The surface this binder covers on the riboflavin biosynthesis protein RibT from Fructilactobacillus is built from strands, neighbouring loops and part of a helix. The strands display a leucine and a cysteine near a glutamate and an arginine, while the loops offer two adjacent histidines and several nonpolar side chains.

Target sequence: MLYKYRPEHEKVILGILTLTRRTEQVHYLPEELAWYADSKKRALYLWKDQFDNWAGVIGVEVTHHCLLVRKIILTPDAETYFNVFRILDNIRELYPNQPVIGTLQNQEVITRWERTTNE

Starting minibinder, 81 residues: SLTDRERFKAAMREILSAHRENMEIGEHLDAETTVSYIQYVFRKHGVRLEDQQEALRKLAPYIGDPARPEELARAIEALVN

Backbone model:
Amino acid sequence: MLYKYRPEHEKVILGILTLTRRTEQVHYLPEELAWYADSKKRALYLWKDQFDNWAGVIGVEVTHHCLLVRKIILTPDAETYFNVFRILDNIRELYPNQPVIGTLQNQEVITRWERTTNE
Amino acid sequence: SLTDRERFKAAMREILSAHRENMEIGEHLDAETTVSYIQYVFRKHGVRLEDQQEALRKLAPYIGDPARPEELARAIEALVN
Repeated sequence: MLYKYRPEHEKVILGILTLTRRTEQVHYLPEELAWYADSKKRALYLWKDQFDNWAGVIGVEVTHHCLLVRKIILTPDAETYFNVFRILDNIRELYPNQPVIGTLQNQEVITRWERTTNE
Repeated sequence: SLTDRERFKAAMREILSAHRENMEIGEHLDAETTVSYIQYVFRKHGVRLEDQQEALRKLAPYIGDPARPEELARAIEALVN
């Protein structure tokens, strides 16, 4: 389940980044949070797995022609295609009139999701 | 084949239209987003990988430059025609 980021969630994001050993992203987290907050086109979400654990951070940006998924970070225990596909289904429900587009780093999994769900 | 050429042209027309709309509203996409969007349109239209790679090679000099969006538009338009 996706939850829109709020300032009280900052420690949750920090915990997720630490578990995934993303030390550089921890260092720049304040700047990144400010960047997402600086535009109505950008949104940051937290994700709870099926066991009600905070297990993911998802960043998106709305453009005129697409919904760009800038970030999908899952904890090691939650990092599965099944969970990524559930997250992408939820993103599509939140942004139903926009094609979902990935970055170079995550486009492969988004393309696989497209093939699986559009068949 | 003619079908492959028709798919490529249709994809390029969609890309051109989207870029022109972005120019009209003043929206500027960075290079990564532009490439991802172009690749999405190519996948949607079933464009051959070889044609995708050639198009991206020709567009690469113009992608991601917010100061010169009309140069990208002209480069896309050349691939439509």

Every structure and outcome here is a computed prediction, untested by experiment.

At the start, the binder's first helix lies against target H64 and H65, the following loop forms salt bridges to target K41 and R70, and the second helix runs across target L68 and the loop from P99 to L104. Each candidate changes binder residues in the parent, the best design so far, and replaces it only by doing better.

After V35I, does the binder bind the target more or less avidly?

Result: Apparently neither; predicted binding looks unchanged. Neither valine nor the larger isoleucine keeps a lasting contact with the target from this spot in the second helix. The parent stays.

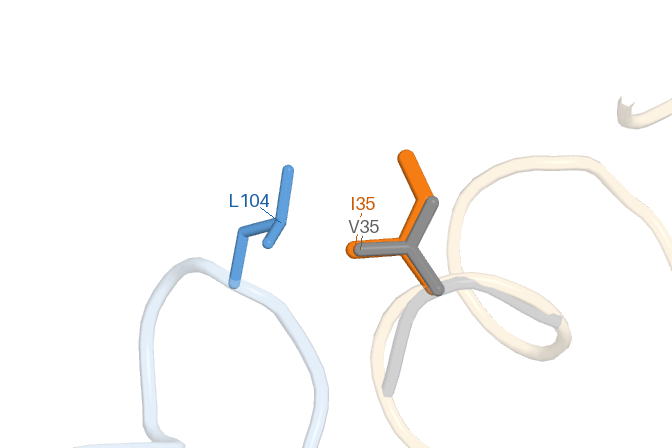
V35I beside target L104, with the old side chain gray, the new one orange and the target blue. These views use one predicted model apiece and draw its polar contacts as dashes; only those that persist from model to model count as bonds in the text.

Does S1M strengthen binding to the target?

Result: No, computed binding stays about the same. The binder's first residue makes no stable contact as serine or as methionine, and the change is dropped.

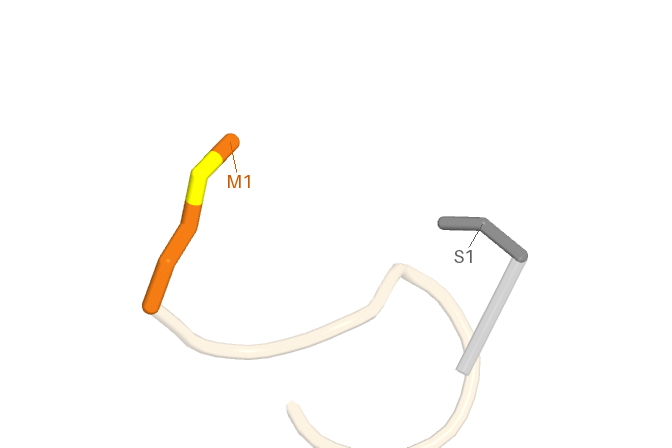
S1M, with the old binder laid onto the new pose and no target residue close enough to draw.

With D30N, is binding tightened or loosened?

Result: Tightened, by the look of the prediction. This binder loop residue trades its salt bridge with target R70 for a hydrogen bond to target E61. Binder E32 leaves target L104 and takes over R70, binder T33 gains a hydrogen bond to E61, and binder R43 swaps packing against target T111 for a hydrogen bond to target Q107. A neutral amide may sit more easily beside the acidic E61, though the gain could come from the wider rearrangement. D30N is carried forward.

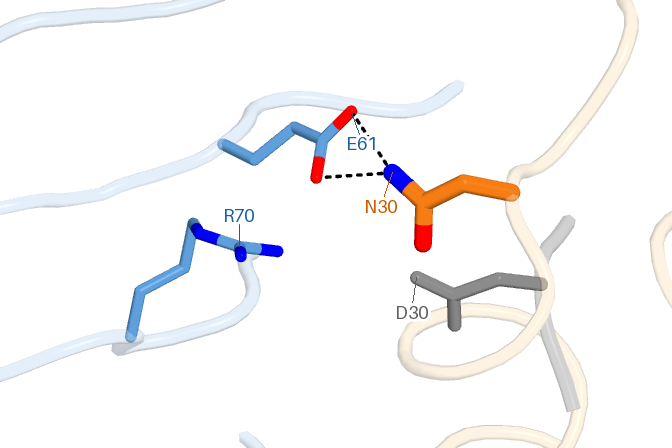
D30N with target E61 and R70.

What happens to binding when the binder carries A18L, N22D and S36I?

Result: Predicted binding deteriorates sharply. In the parent, binder A18 nestles against target H65, binder N22 grazes target H64 and H65, and binder S36 skims target L68 and I101 to T103. The candidate has no reliable placement on the target. Added bulk at close approaches may be the trouble, but the changes cannot be separated, and none is kept.

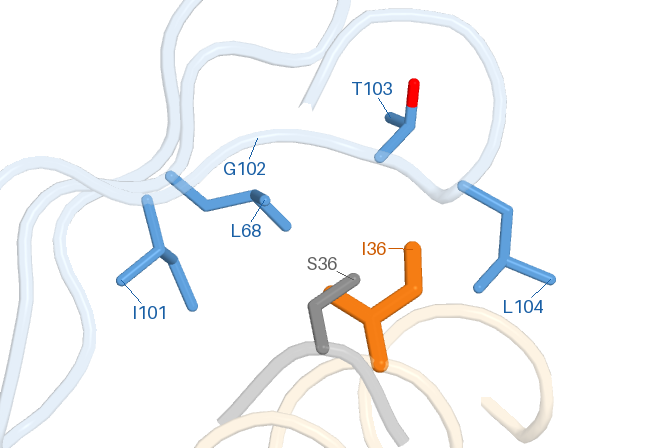
S36I with target L68, I101, G102, T103 and L104.

Compared with the parent, does the version with E27V, E32R and V35A bind better?

Result: No, modelled binding declines steeply, and the parent stands. Binder E27 had rested against target T63 and H64, hydrogen bonding to the latter's backbone, and binder E32 had paired with target R70; V35 had no regular partner. The new arrangement is uncertain. An arginine facing R70 would plausibly be repelled, although that change is not tested alone.

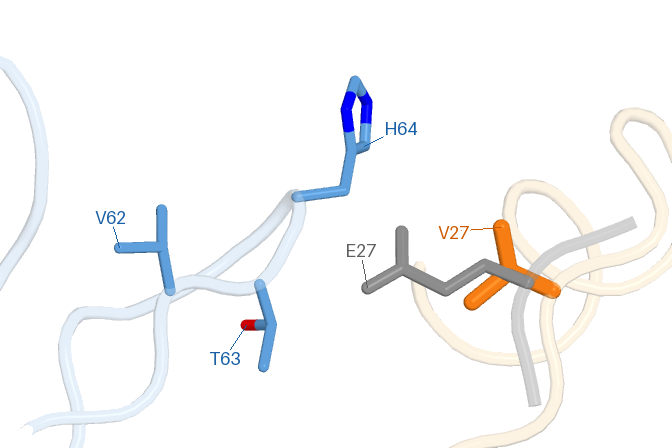
E27V laid onto the parent's pose, with target V62, T63 and H64.

After E32L and Y40E, does the binder bind more or less avidly?

Result: Far less avidly, the prediction suggests, with no convincing bound arrangement. In the second helix, leucine cannot keep the salt bridge to target R70, and glutamate puts a charge where tyrosine lay against the nonpolar P99 and I101 of the target. Either could be costly, and both are discarded.

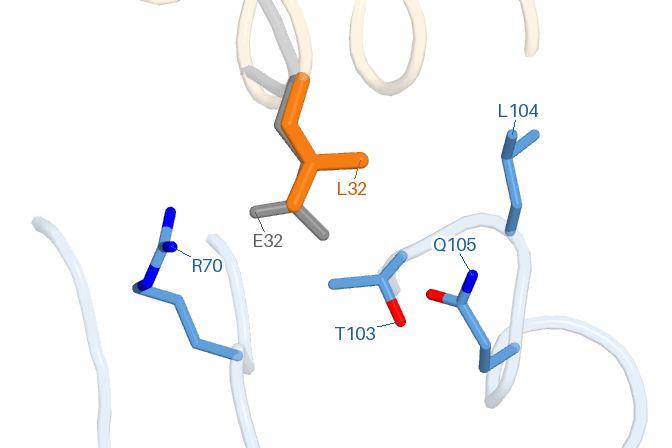
E32L laid onto the parent's pose, with target R70, T103, L104 and Q105.

Do A18Y and N22H strengthen binding?

Result: No, predicted binding gets much weaker, and the binder's position becomes unclear. Both changes put rings on the first helix, where A18 fitted against target H65 and N22 only brushed the target's histidine pair. There may be too little room for them. The parent stays.

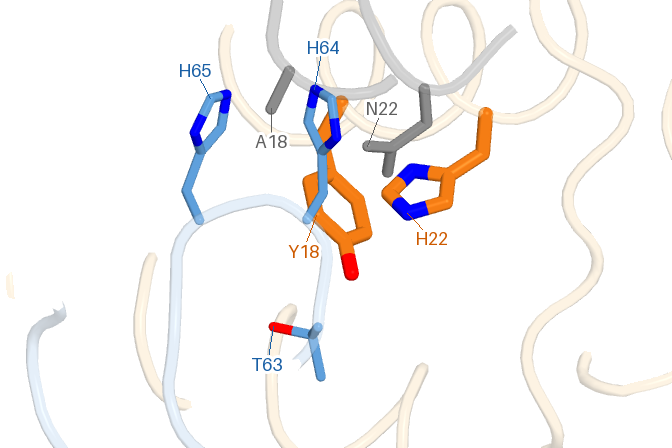
A18Y and N22H with target T63, H64 and H65.

With L29P, is binding tightened or loosened?

Result: Tightened, according to the computation. Leucine and proline both rest against target T63, so the contacts do not explain the gain. Proline restricts the backbone and may hold this binder loop in a suitable shape. L29P joins the parent.

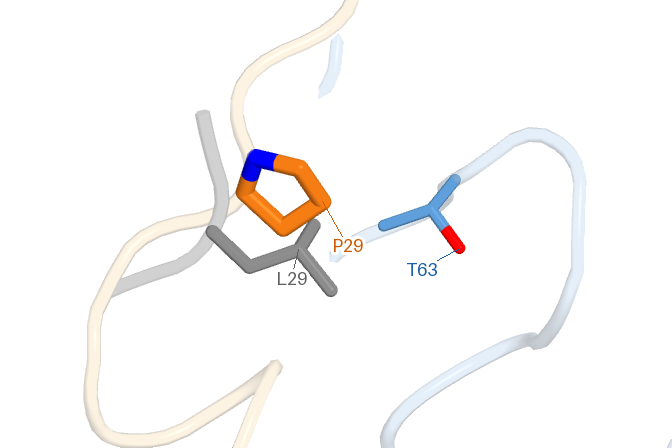
L29P with target T63.

What happens to binding when the binder carries N30D and T33I?

Result: Predicted binding improves greatly. Binder T33 had hydrogen bonded to target E61; isoleucine instead packs across target E61, T63, L68 and R70. The restored binder D30 gives up its own hydrogen bond to E61 and regains the salt bridge to R70, despite E61's like charge nearby. Binder E32 also settles against L68, binder Q39 hydrogen bonds to target Q107, and binder R43 shifts from Q107 to target T111.

Charged side chains have hydrocarbon stems, so this polar-looking patch may welcome a nonpolar partner. That could outweigh reversing D30N, but neither change is isolated here. Both are carried forward.

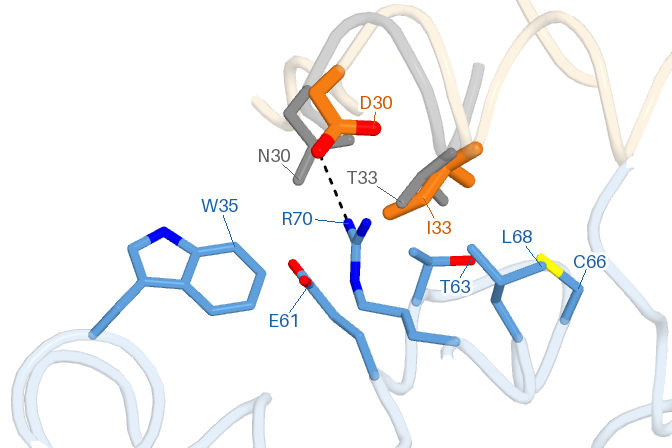
T33I and N30D with target W35, E61, T63, C66, L68 and R70.

Against this parent, does the version with E21V, E27L and R43M have improved binding?

Result: No, computed binding falls a long way, and no dependable complex emerges. In the parent, binder E21 hydrogen bonds to target H64, while binder E27 and R43 form salt bridges to target K41 and E114, respectively. Nonpolar side chains can make none of these links, though which loss matters is unresolved. All three changes are dropped.

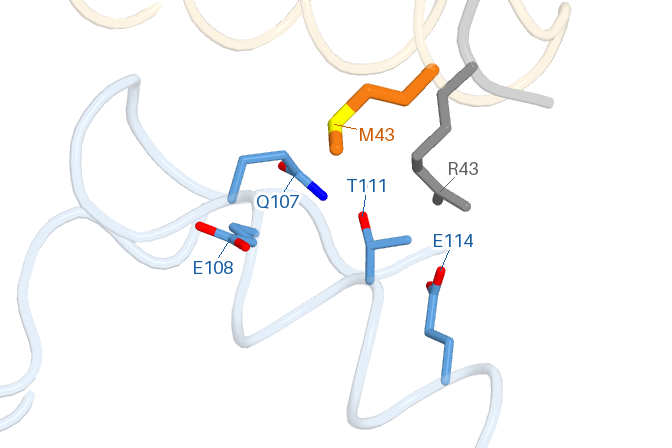
R43M with target Q107, E108, T111 and E114.

After V35I on the present parent, does the binder bind more or less avidly?

Result: Apparently neither; modelled binding is unchanged. Binder position 35 again lacks a persistent contact with either side chain, and valine stays.

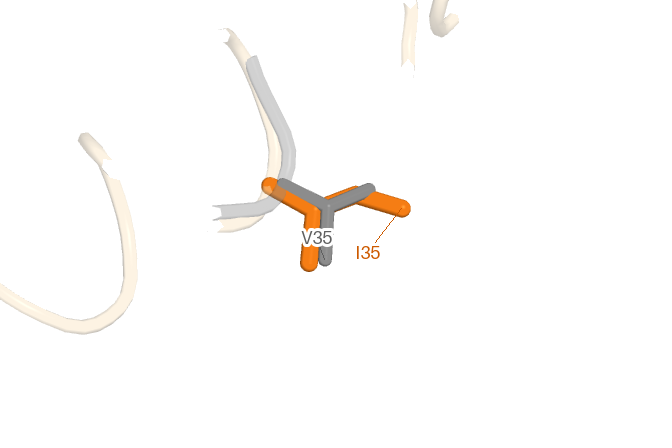
V35I, with no target residue near enough to draw.

Does R43Y strengthen binding?

Result: No, predicted binding stays about the same. Tyrosine in the second helix still packs against target T111, but replaces arginine's polar links to target T111 and E114 with packing and a hydrogen bond to target R115. Binder Q39 loses its hydrogen bond to target Q107. The salt bridge to E114 thus seems replaceable, but without a gain the parent remains.

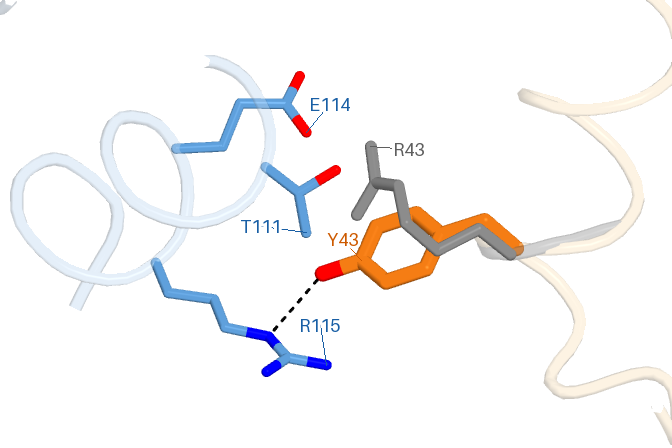
R43Y with target T111, E114 and R115.

With I25L, is binding tightened or loosened?

Result: Seemingly neither, in the prediction. Both isomers lean on target H64 from the first helix, suggesting some freedom of shape there. Binder R43 loses touch with target T111 at no evident cost. The change is not kept.

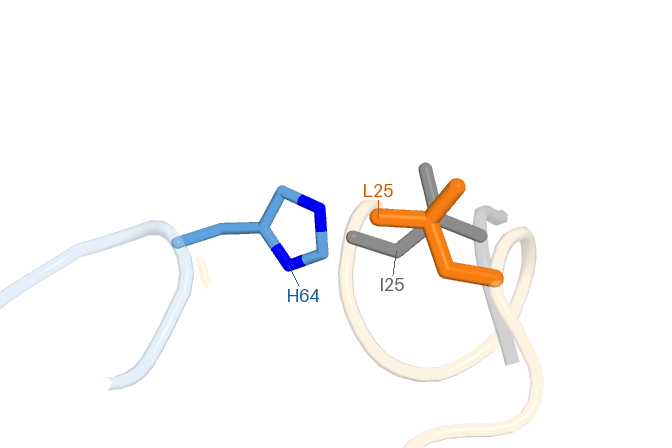
I25L with target H64.

What happens to binding when the binder carries Y40I?

Result: Computed binding deteriorates severely. Binder Y40 had covered target P99 and I101, and with isoleucine the binder finds no trustworthy placement. Being nonpolar is apparently not enough: the reach and flat face of the ring probably matter, as aromatic rings pack well against proline. This also fits the candidate containing Y40E. Tyrosine stays.

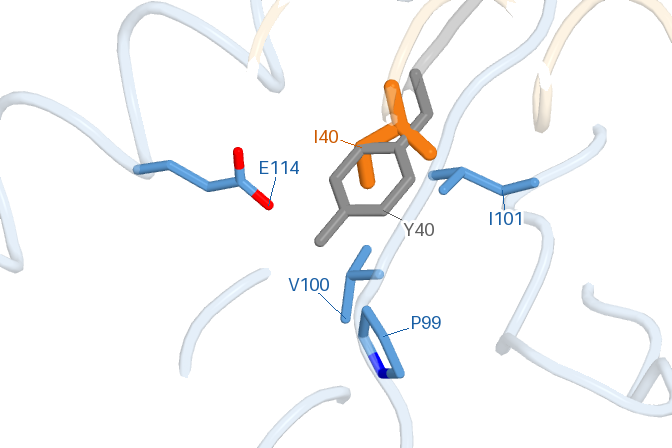
Y40I with target P99, V100, I101 and E114.

Compared with the parent, does the version with A18D, I25L and R43F bind better?

Result: No, predicted binding declines, and the parent is retained. Binder D18 and L25 preserve the contacts with target H65 and H64. Binder F43 still touches target T111 but lacks arginine's polar links; binder Q39 loses its bond to target Q107, while binder Y37 gains contact with target I101. Since I25L and another aromatic at 43 are each tolerated alone, suspicion falls on the cost of burying a charge at 18, though this is unproven.

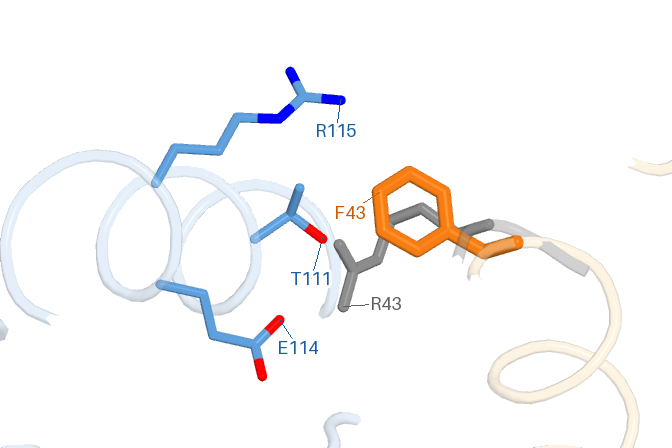
R43F with target T111, E114 and R115.

After E32N, does the binder bind more or less avidly?

Result: Much less avidly, as modelled. Binder E32 had packed against target L68 and T103 and formed a salt bridge with target R70. The shorter, neutral asparagine holds none of these, binder I33 loses its packing against target E61 and R70, and binder Q39 loses its bond to target Q107. Glutamate's length and charge probably help seat this end of the helix. The change is rejected.

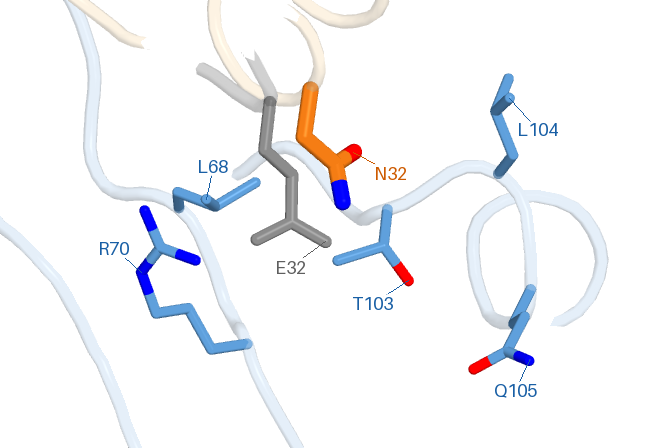
E32N with target L68, R70, T103, L104 and Q105.

Do V35I, R43L and V47A strengthen binding?

Result: Yes, they strengthen predicted binding. Binder I35 now reaches target L104, and binder L43 lies against target Q107, giving up arginine's contacts with target T111 and E114. Binder Q39 exchanges its hydrogen bond to Q107 for packing against L104 and Q107. Binder loop position 47 has no lasting contact before or after. V35I alone makes no difference, so any benefit from it seems to depend on its companions. All three are kept.

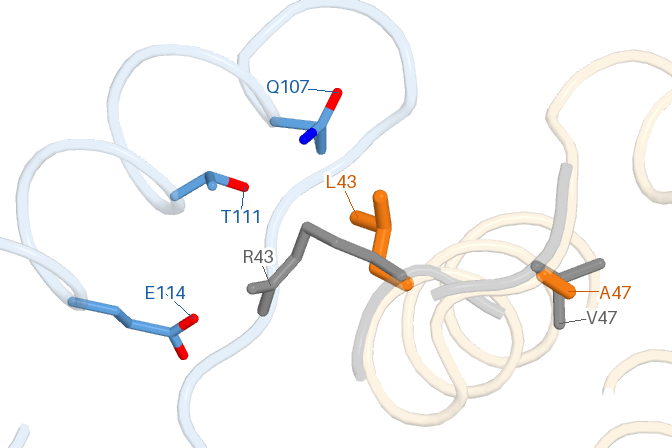
R43L and V47A with target Q107, T111 and E114.

This candidate is the best overall and is predicted to bind far better than the start, from which it differs by L29P, T33I, V35I, R43L and V47A.

Final sequence: SLTDRERFKAAMREILSAHRENMEIGEHPDAEITISYIQYVFLKHGARLEDQQEALRKLAPYIGDPARPEELARAIEALVN

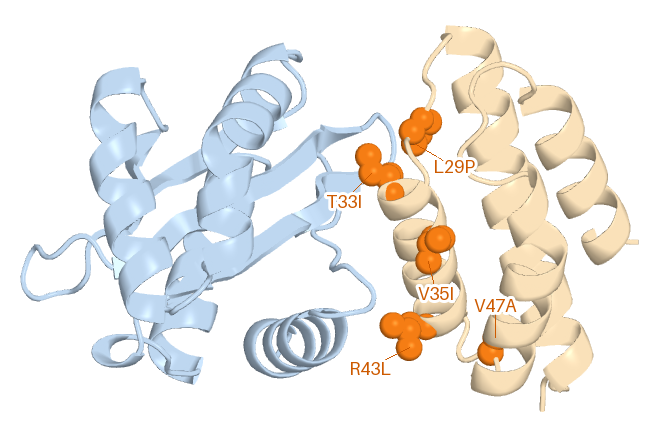
The final complex, with the target pale blue, the binder pale orange and the side chains that differ from the start as orange spheres.

What, then, does this target want from a binder? The predictions favor a second helix with glutamate at 32 to reach target R70, isoleucine at 33 to cover the strands around target L68, and tyrosine at 40 against target P99 and I101. Single changes support 32 and 40, whereas 33 is supported only together with aspartate at 30. Proline is favored at binder position 29, and aliphatic side chains at 35 and 43, facing target L104 and Q107, do well in combination with alanine at 47.

Near the target's histidine pair, the favored binder keeps a small A18, a nonpolar residue at 25, and the polar contacts of E21 and E27. The predictions argue most directly against a short, neutral side chain at binder position 32 and against losing the ring at 40. On the weaker evidence of combined changes, they also discourage bulk or charge at 18, bulk at 36, positive charge facing target R70, and nonpolar replacements for the glutamates at 21 and 27.